Q: One glutamate on the target, a DUF2190 domain-containing protein, touches both chains of this antibody Fv. What do swaps around it reveal?

Target: MSVSYEGIGQWAATFACGGVREGQVVKVSANGTVSGCEEGDRFCGMALAVSRDGTACTVALGGMVTAAYSGGTEPAAGWINLAADGNGGVAVVSAGGRSCLAVDVDSAARTVTFVL

Starting design: VH: QVQLVQSGAEVKKPGSSVKVSCKASGGSISDLMISWVRQAPGQGLEWMGWIKVSNETLNYAQKFQGRVIITADESSNTAYMELNSLKSEDTAVYYCAKDSHVPDYSYPGGNVRFFDIWGQGTMVTVSS VL: DIVLTQTPLSLPVSLGDQASISCRSSQSVLEIFRKNQFHWYLQKPGQSPKLLIYKVSNRFSGVPDRFSGSGSGTDFTLKISRVEAEDLGVYFCSQKINPSSTTFGAGTKLELK

A: That is Glu39, in the acidic stretch Glu38, Glu39, Gly40, Asp41. All structures and outcomes here are model predictions, so experiments might show something different. Numbering is sequential along each chain; binder residues are marked heavy or light, and the rest are the target's.

Q: What does heavy Arg113 to Tyr do in CDR-H3?

A: It is predicted to stabilize the complex and becomes the incumbent. The arginine rests against Glu39 without forming a salt bridge. The tyrosine keeps that contact, hydrogen bonds to the Glu39 backbone and reaches Gly86, so fit probably matters more here than charge.

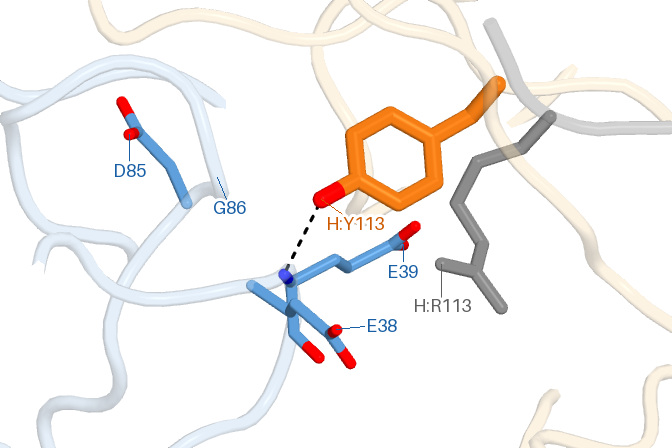
Heavy Arg113 to Tyr near Glu38, Glu39, Asp85 and Gly86, with the old side chain gray, the new one orange and target residues blue. Throughout, dashed lines are the polar contacts of just the one model drawn; the text counts only contacts that most of the models share.

Q: And heavy Tyr107 to Trp with light Ser101 to Thr?

A: Predicted binding is about the same, so the incumbent stays. Old and new side chains alike only graze the target, heavy 107 at Arg21 and light 101 at Gly72.

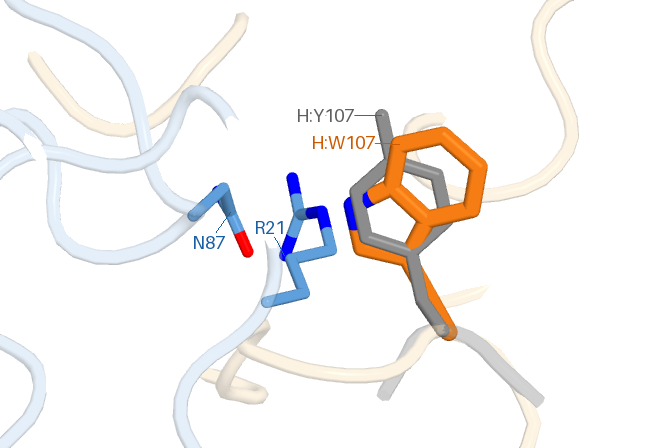
Heavy Tyr107 to Trp beside Arg21 and Asn87.

Q: What about heavy Asn55 to Gln, Thr57 to Ile and Asn111 to Thr, with light Pro99 to Val?

A: This variant underperforms badly in silico and is dropped. Heavy Gln55 and Ile57 make new contacts, but the hydrogen bonds their predecessors made to the Gly40 and Gly97 backbone vanish, as does heavy 111's to Gly86. Light Val99 gives up Asp85 for Ala91. The lost bonds may matter, though no single swap can be blamed.

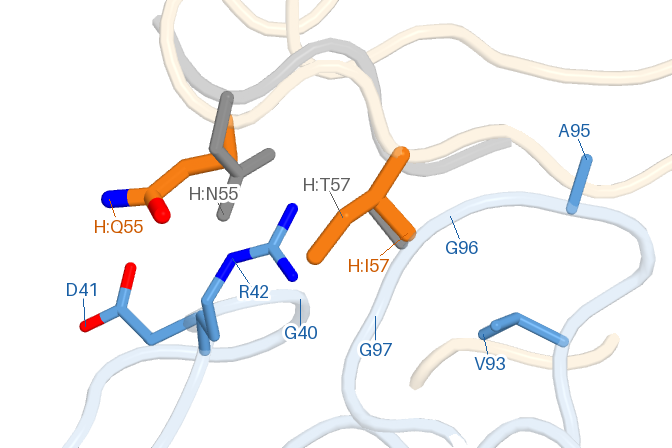
Heavy Thr57 to Ile and Asn55 to Gln among Gly40, Asp41, Arg42, Val93 and Ala95 to Gly97.

Q: Heavy Leu58 to Ala, in CDR-H2?

A: It makes little predicted difference and is not kept. This position pairs backbone to backbone with Ser94 and Ala95, as alanine still does. Leucine's extra contact with Ala95 appears dispensable.

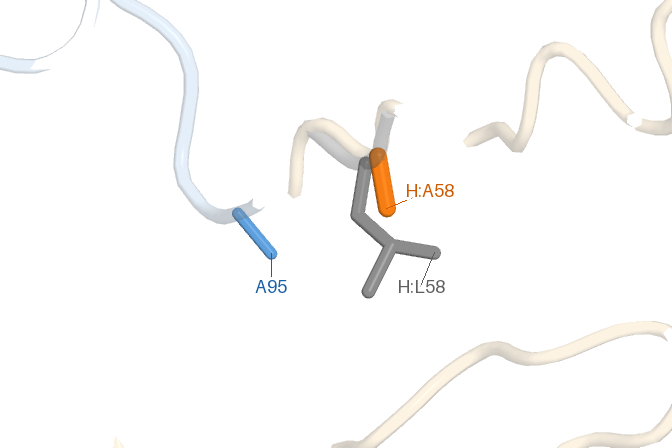
Heavy Leu58 to Ala next to Ala95.

Q: How does light Asn98 to Ser fare in CDR-L3?

A: It is level with the incumbent in silico, so asparagine stays. A hydrogen bond to Ser70 gives way to contact with Gly71, apparently an even trade.

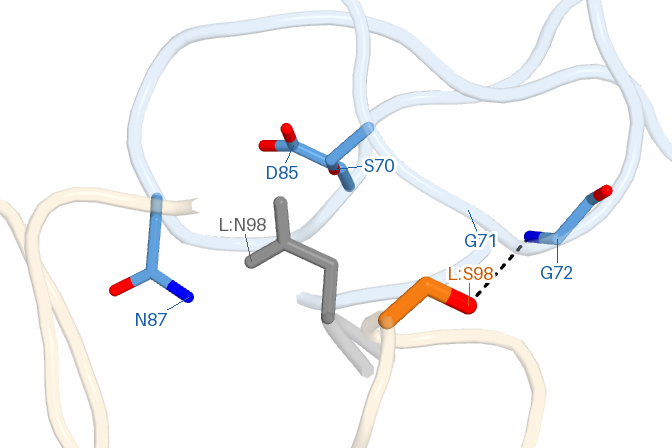
Light Asn98 to Ser near Ser70, Gly71, Gly72, Asp85 and Asn87.

Q: Suppose heavy Met33 to Lys, Leu58 to Ala and His101 to Tyr come with light Phe33 to Tyr?

A: Predicted binding is stronger, and all of them enter the incumbent. In CDR-H1, heavy Lys33 forms a salt bridge with Glu39, which methionine merely touched, and heavy Trp50 gains a hydrogen bond to it. Heavy Tyr101 holds Glu38 as histidine did, heavy Ala58 keeps its backbone pairing, and light Tyr33 leaves Arg110 to brush Asn87. The salt bridge is a plausible cause, but it is not isolated.

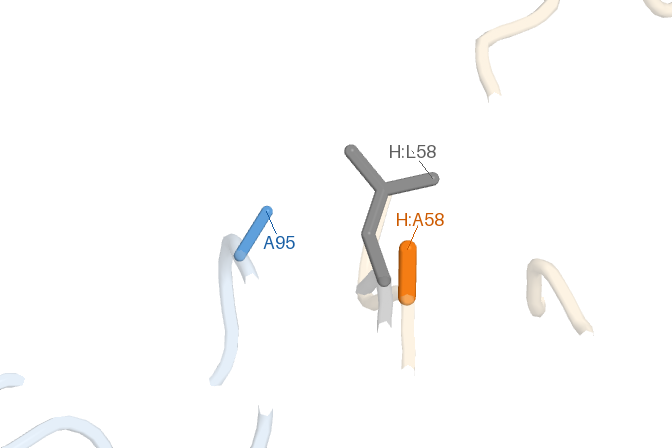
Heavy Leu58 to Ala alongside Ala95.

Q: Heavy Ala58 to Val, Asn111 to Ser and Tyr113 to Phe, plus light Tyr33 to Asn?

A: Together they are predicted to destabilize the complex and are set aside. Lacking a hydroxyl, heavy Phe113 loses the bond to the Glu39 backbone, and heavy Trp50 loses its bond to Glu39. Light Asn33 has no lasting contact. These losses may outweigh heavy Val58 touching Ala95 and heavy Ser111 bonding to Gly86 and Asn87.

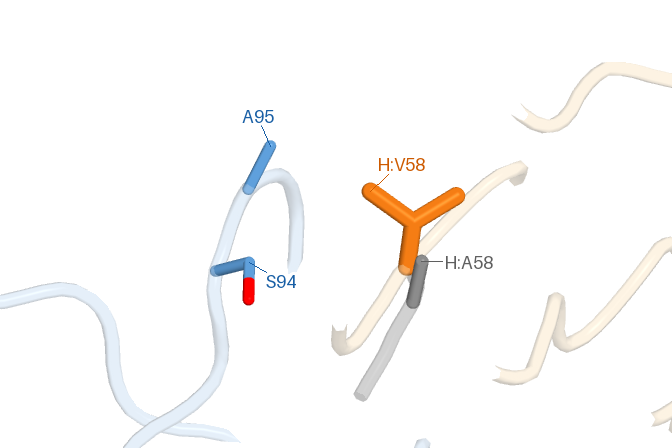
Heavy Ala58 to Val by Ser94 and Ala95.

Q: What of heavy Asn55 to Thr, in CDR-H2?

A: The prediction hardly moves, and the incumbent stands. Threonine's hydroxyl can bond to the Gly40 backbone just as asparagine's amide does.

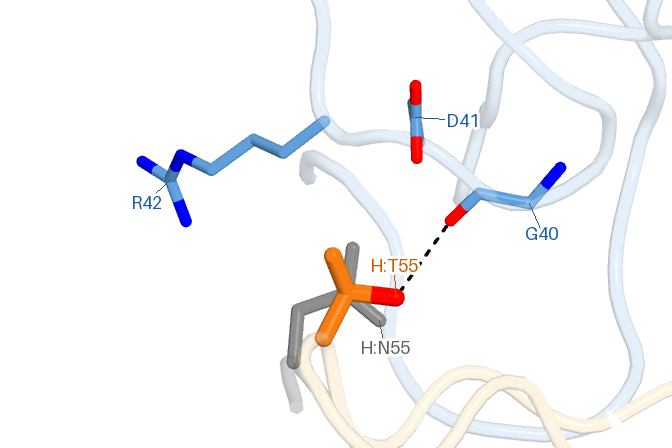
Heavy Asn55 to Thr near Gly40, Asp41 and Arg42.

Q: Heavy Thr57 to Glu with heavy Asn111 to Tyr?

A: Predicted binding is far weaker, and both are discarded. Heavy Thr57 lay against Val93 and bonded to the Gly97 backbone, while heavy Asn111 skimmed Glu38 and Gly86. The variant cannot be placed reliably, so its contacts are unknown. A carboxylate near Asp41 could be repelled, or the tyrosine could be too large.

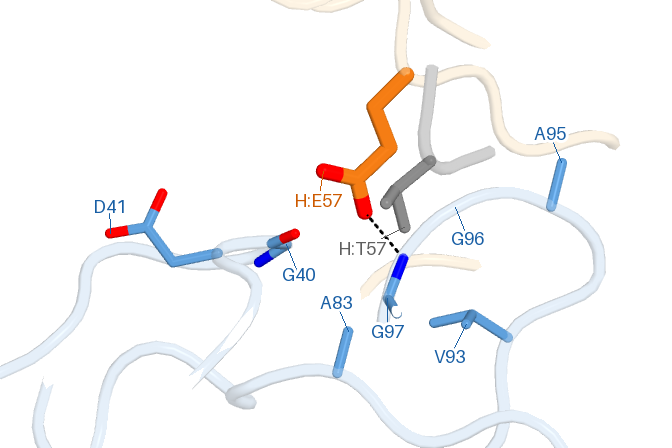
Heavy Thr57 to Glu amid Gly40, Asp41, Ala83, Val93 and Ala95 to Gly97.

Q: And heavy Ala58 to Phe?

A: It underperforms in silico, so alanine remains. The backbone pairing survives and the ring touches Ser94 and Ala95, but heavy Trp50 loses its Glu39 bond. Since leucine is tolerated, the bulkier, rigid ring may nudge the loop.

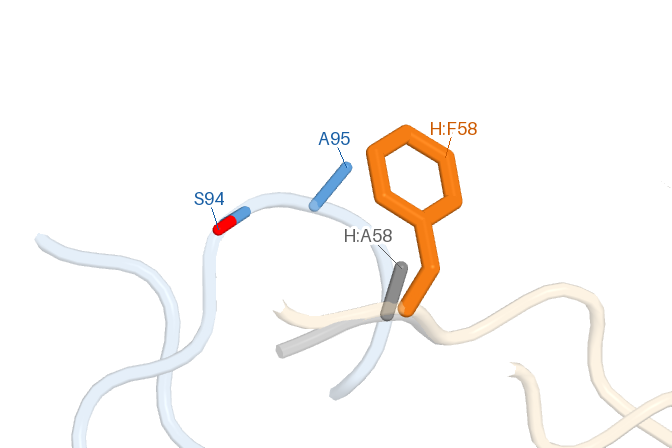
Heavy Ala58 to Phe against Ser94 and Ala95.

Q: How about heavy Asn55 to Ser and Val112 to Ile, with light Glu31 to Asp and Asn98 to Thr?

A: Predicted binding is essentially unchanged, and none is kept. Heavy Ser55 preserves the Gly40 bond, while heavy 112 and light 31 stay clear of the target. Light Thr98 exchanges a bond to the Asp85 backbone for bonds to Ser70 and Gly71. Heavy Trp50's Glu39 bond goes here too, so its loss does not always mean a setback.

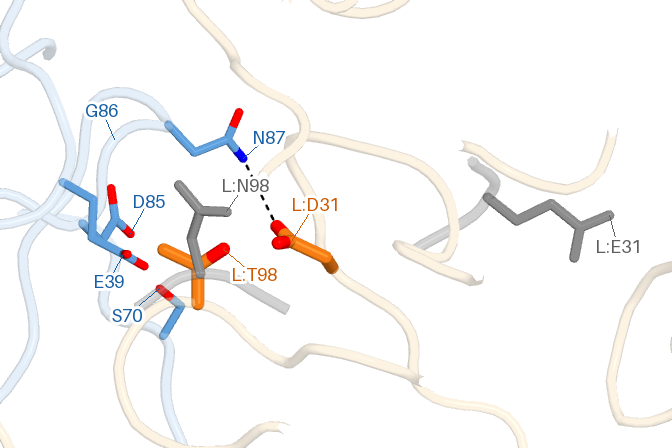
Light Asn98 to Thr and Glu31 to Asp, with Glu39, Ser70, Asp85, Gly86 and Asn87.

Q: Heavy Asn55 to Lys with heavy Tyr113 to Phe?

A: The pair is predicted to destabilize the complex severely and is dropped. Heavy Lys55 forms salt bridges with Glu38 and Asp41, but loses the Gly40 bond and approaches the target's positive Lys27. Heavy Phe113 loses its backbone bond and scarcely meets Glu39. Either swap could be responsible.

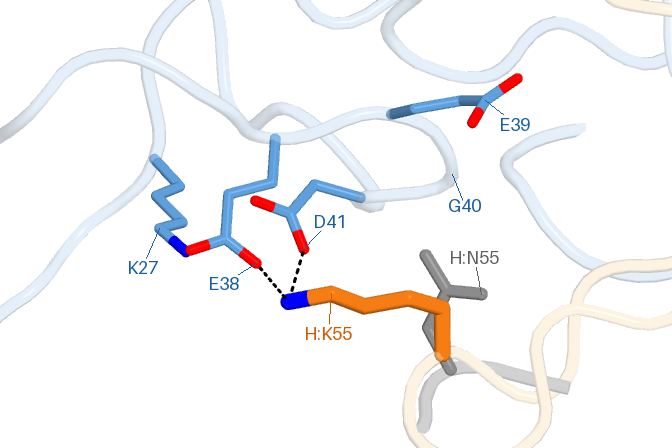
Heavy Asn55 to Lys near Lys27 and Glu38 to Asp41, with the old binder laid onto the new pose.

Q: Heavy Glu56 to His, in CDR-H2?

A: The effect is neutral in silico, leaving the incumbent in place. Both residues only brush Ala95 and Gly96, which probably explains why the charge matters little.

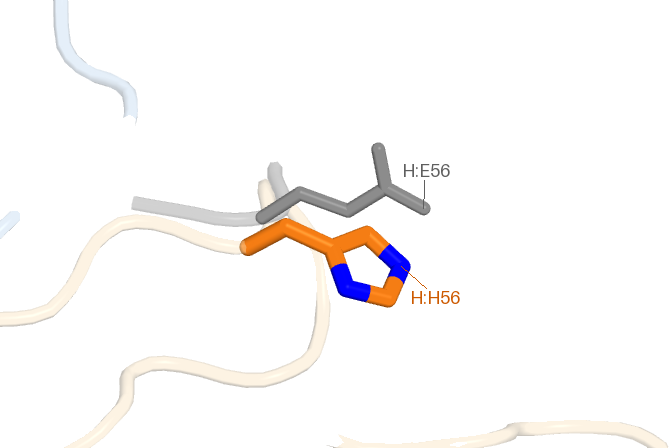
Heavy Glu56 to His, with no target residue close enough to draw.

Q: What happens with heavy Lys33 to Arg?

A: Predicted binding is weaker, so lysine stays. The salt bridge to Glu39 persists, but heavy Trp50 loses its hold on Glu39 and Gly40. Arginine's broader tip may crowd the tryptophan out.

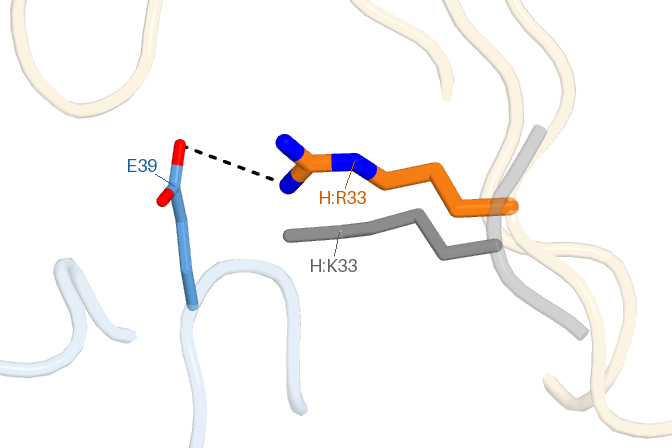
Heavy Lys33 to Arg facing Glu39.

Q: Heavy Asn55 to Thr together with light Asn98 to Asp?

A: This variant outperforms the incumbent in silico and replaces it. Heavy Thr55 keeps the Gly40 bond and adds contact with Asp41. Light Asp98 leaves the Asp85 backbone to lie against Ser70 and Gly71, where its carboxylate can accept a backbone hydrogen bond from Gly71. Because the threonine alone is neutral, the gain likely comes from the aspartate or the combination.

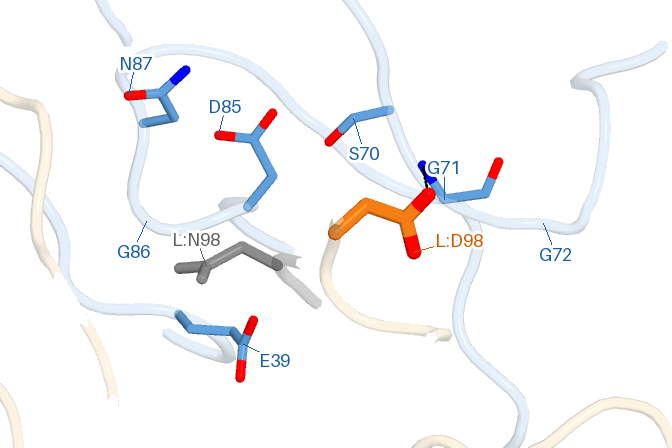
Light Asn98 to Asp near Glu39, Ser70 to Gly72 and Asp85 to Asn87.

Q: Heavy Tyr107 to Trp by itself?

A: Predicted binding holds steady, and tyrosine is retained. Either ring lies against Arg21, and tryptophan's added hydrogen bond to Asn87 brings no evident benefit.

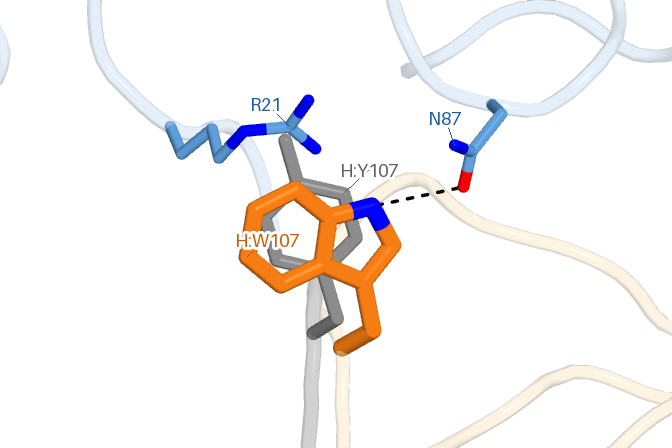
Heavy Tyr107 to Trp with Arg21 and Asn87.

Q: Heavy Pro108 to Gly with light Ser100 to Gln?

A: The combination underperforms in silico and is not adopted. Heavy Gly108 trades proline's packing against Arg21 for a hydrogen bond, and heavy Asn111 loses its Gly86 pairing. Light Gln100 leaves Gly71 but adds bonds to Thr73. Glycine may loosen CDR-H3, though the swaps cannot be separated.

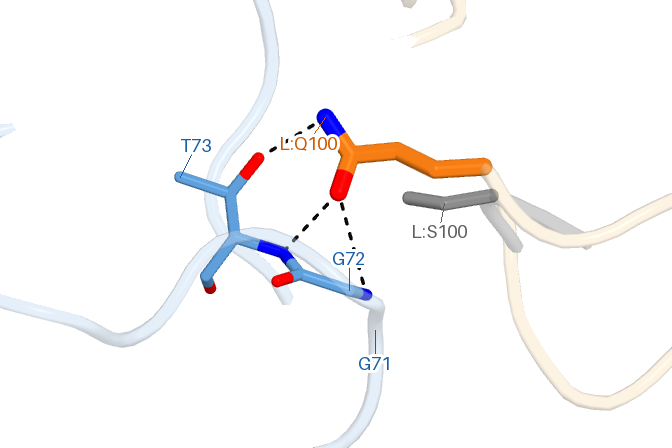
Light Ser100 to Gln beside Gly71, Gly72 and Thr73.

Q: Which design is best overall?

A: The incumbent with heavy Lys33, Thr55, Ala58, Tyr101 and Tyr113 and light Tyr33 and Asp98. Its predicted binding is far stronger than the starting design's, and its interface is modelled with confidence.

Final design: VH: QVQLVQSGAEVKKPGSSVKVSCKASGGSISDLKISWVRQAPGQGLEWMGWIKVSTETANYAQKFQGRVIITADESSNTAYMELNSLKSEDTAVYYCAKDSYVPDYSYPGGNVYFFDIWGQGTMVTVSS VL: DIVLTQTPLSLPVSLGDQASISCRSSQSVLEIYRKNQFHWYLQKPGQSPKLLIYKVSNRFSGVPDRFSGSGSGTDFTLKISRVEAEDLGVYFCSQKIDPSSTTFGAGTKLELK

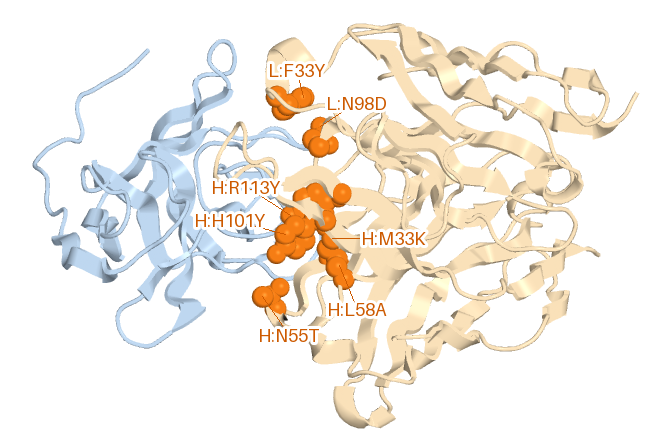
The final complex, with the target pale blue, the binder pale orange and side chains differing from the start as orange spheres.

Q: So what does this target want from a binder?

A: The predictions favor surrounding Glu39, with lysines at heavy 33 and light 96 for salt bridges, heavy Trp50 alongside, and heavy Tyr113 bonding to its backbone. Heavy Lys52 pairs with Glu38 and Asp41, and heavy Tyr101 bonds to Glu38.

Exposed target backbone seems to suit small polar side chains: threonine, asparagine or serine at heavy 55 for Gly40, threonine at heavy 57 for Gly97, and aspartate at light 98 for Gly71. Heavy 58 pairs with Ser94 and Ala95 through its own backbone, so alanine suffices.

The predictions disfavor arginine at heavy 33 and phenylalanine at heavy 58. With less certainty, since these appear only in combinations, they also discourage long side chains at heavy 55, replacing heavy Thr57 or Pro108, and removing the hydroxyl of heavy Tyr113. Although the site is acidic, added positive charge appears useful only where it fits.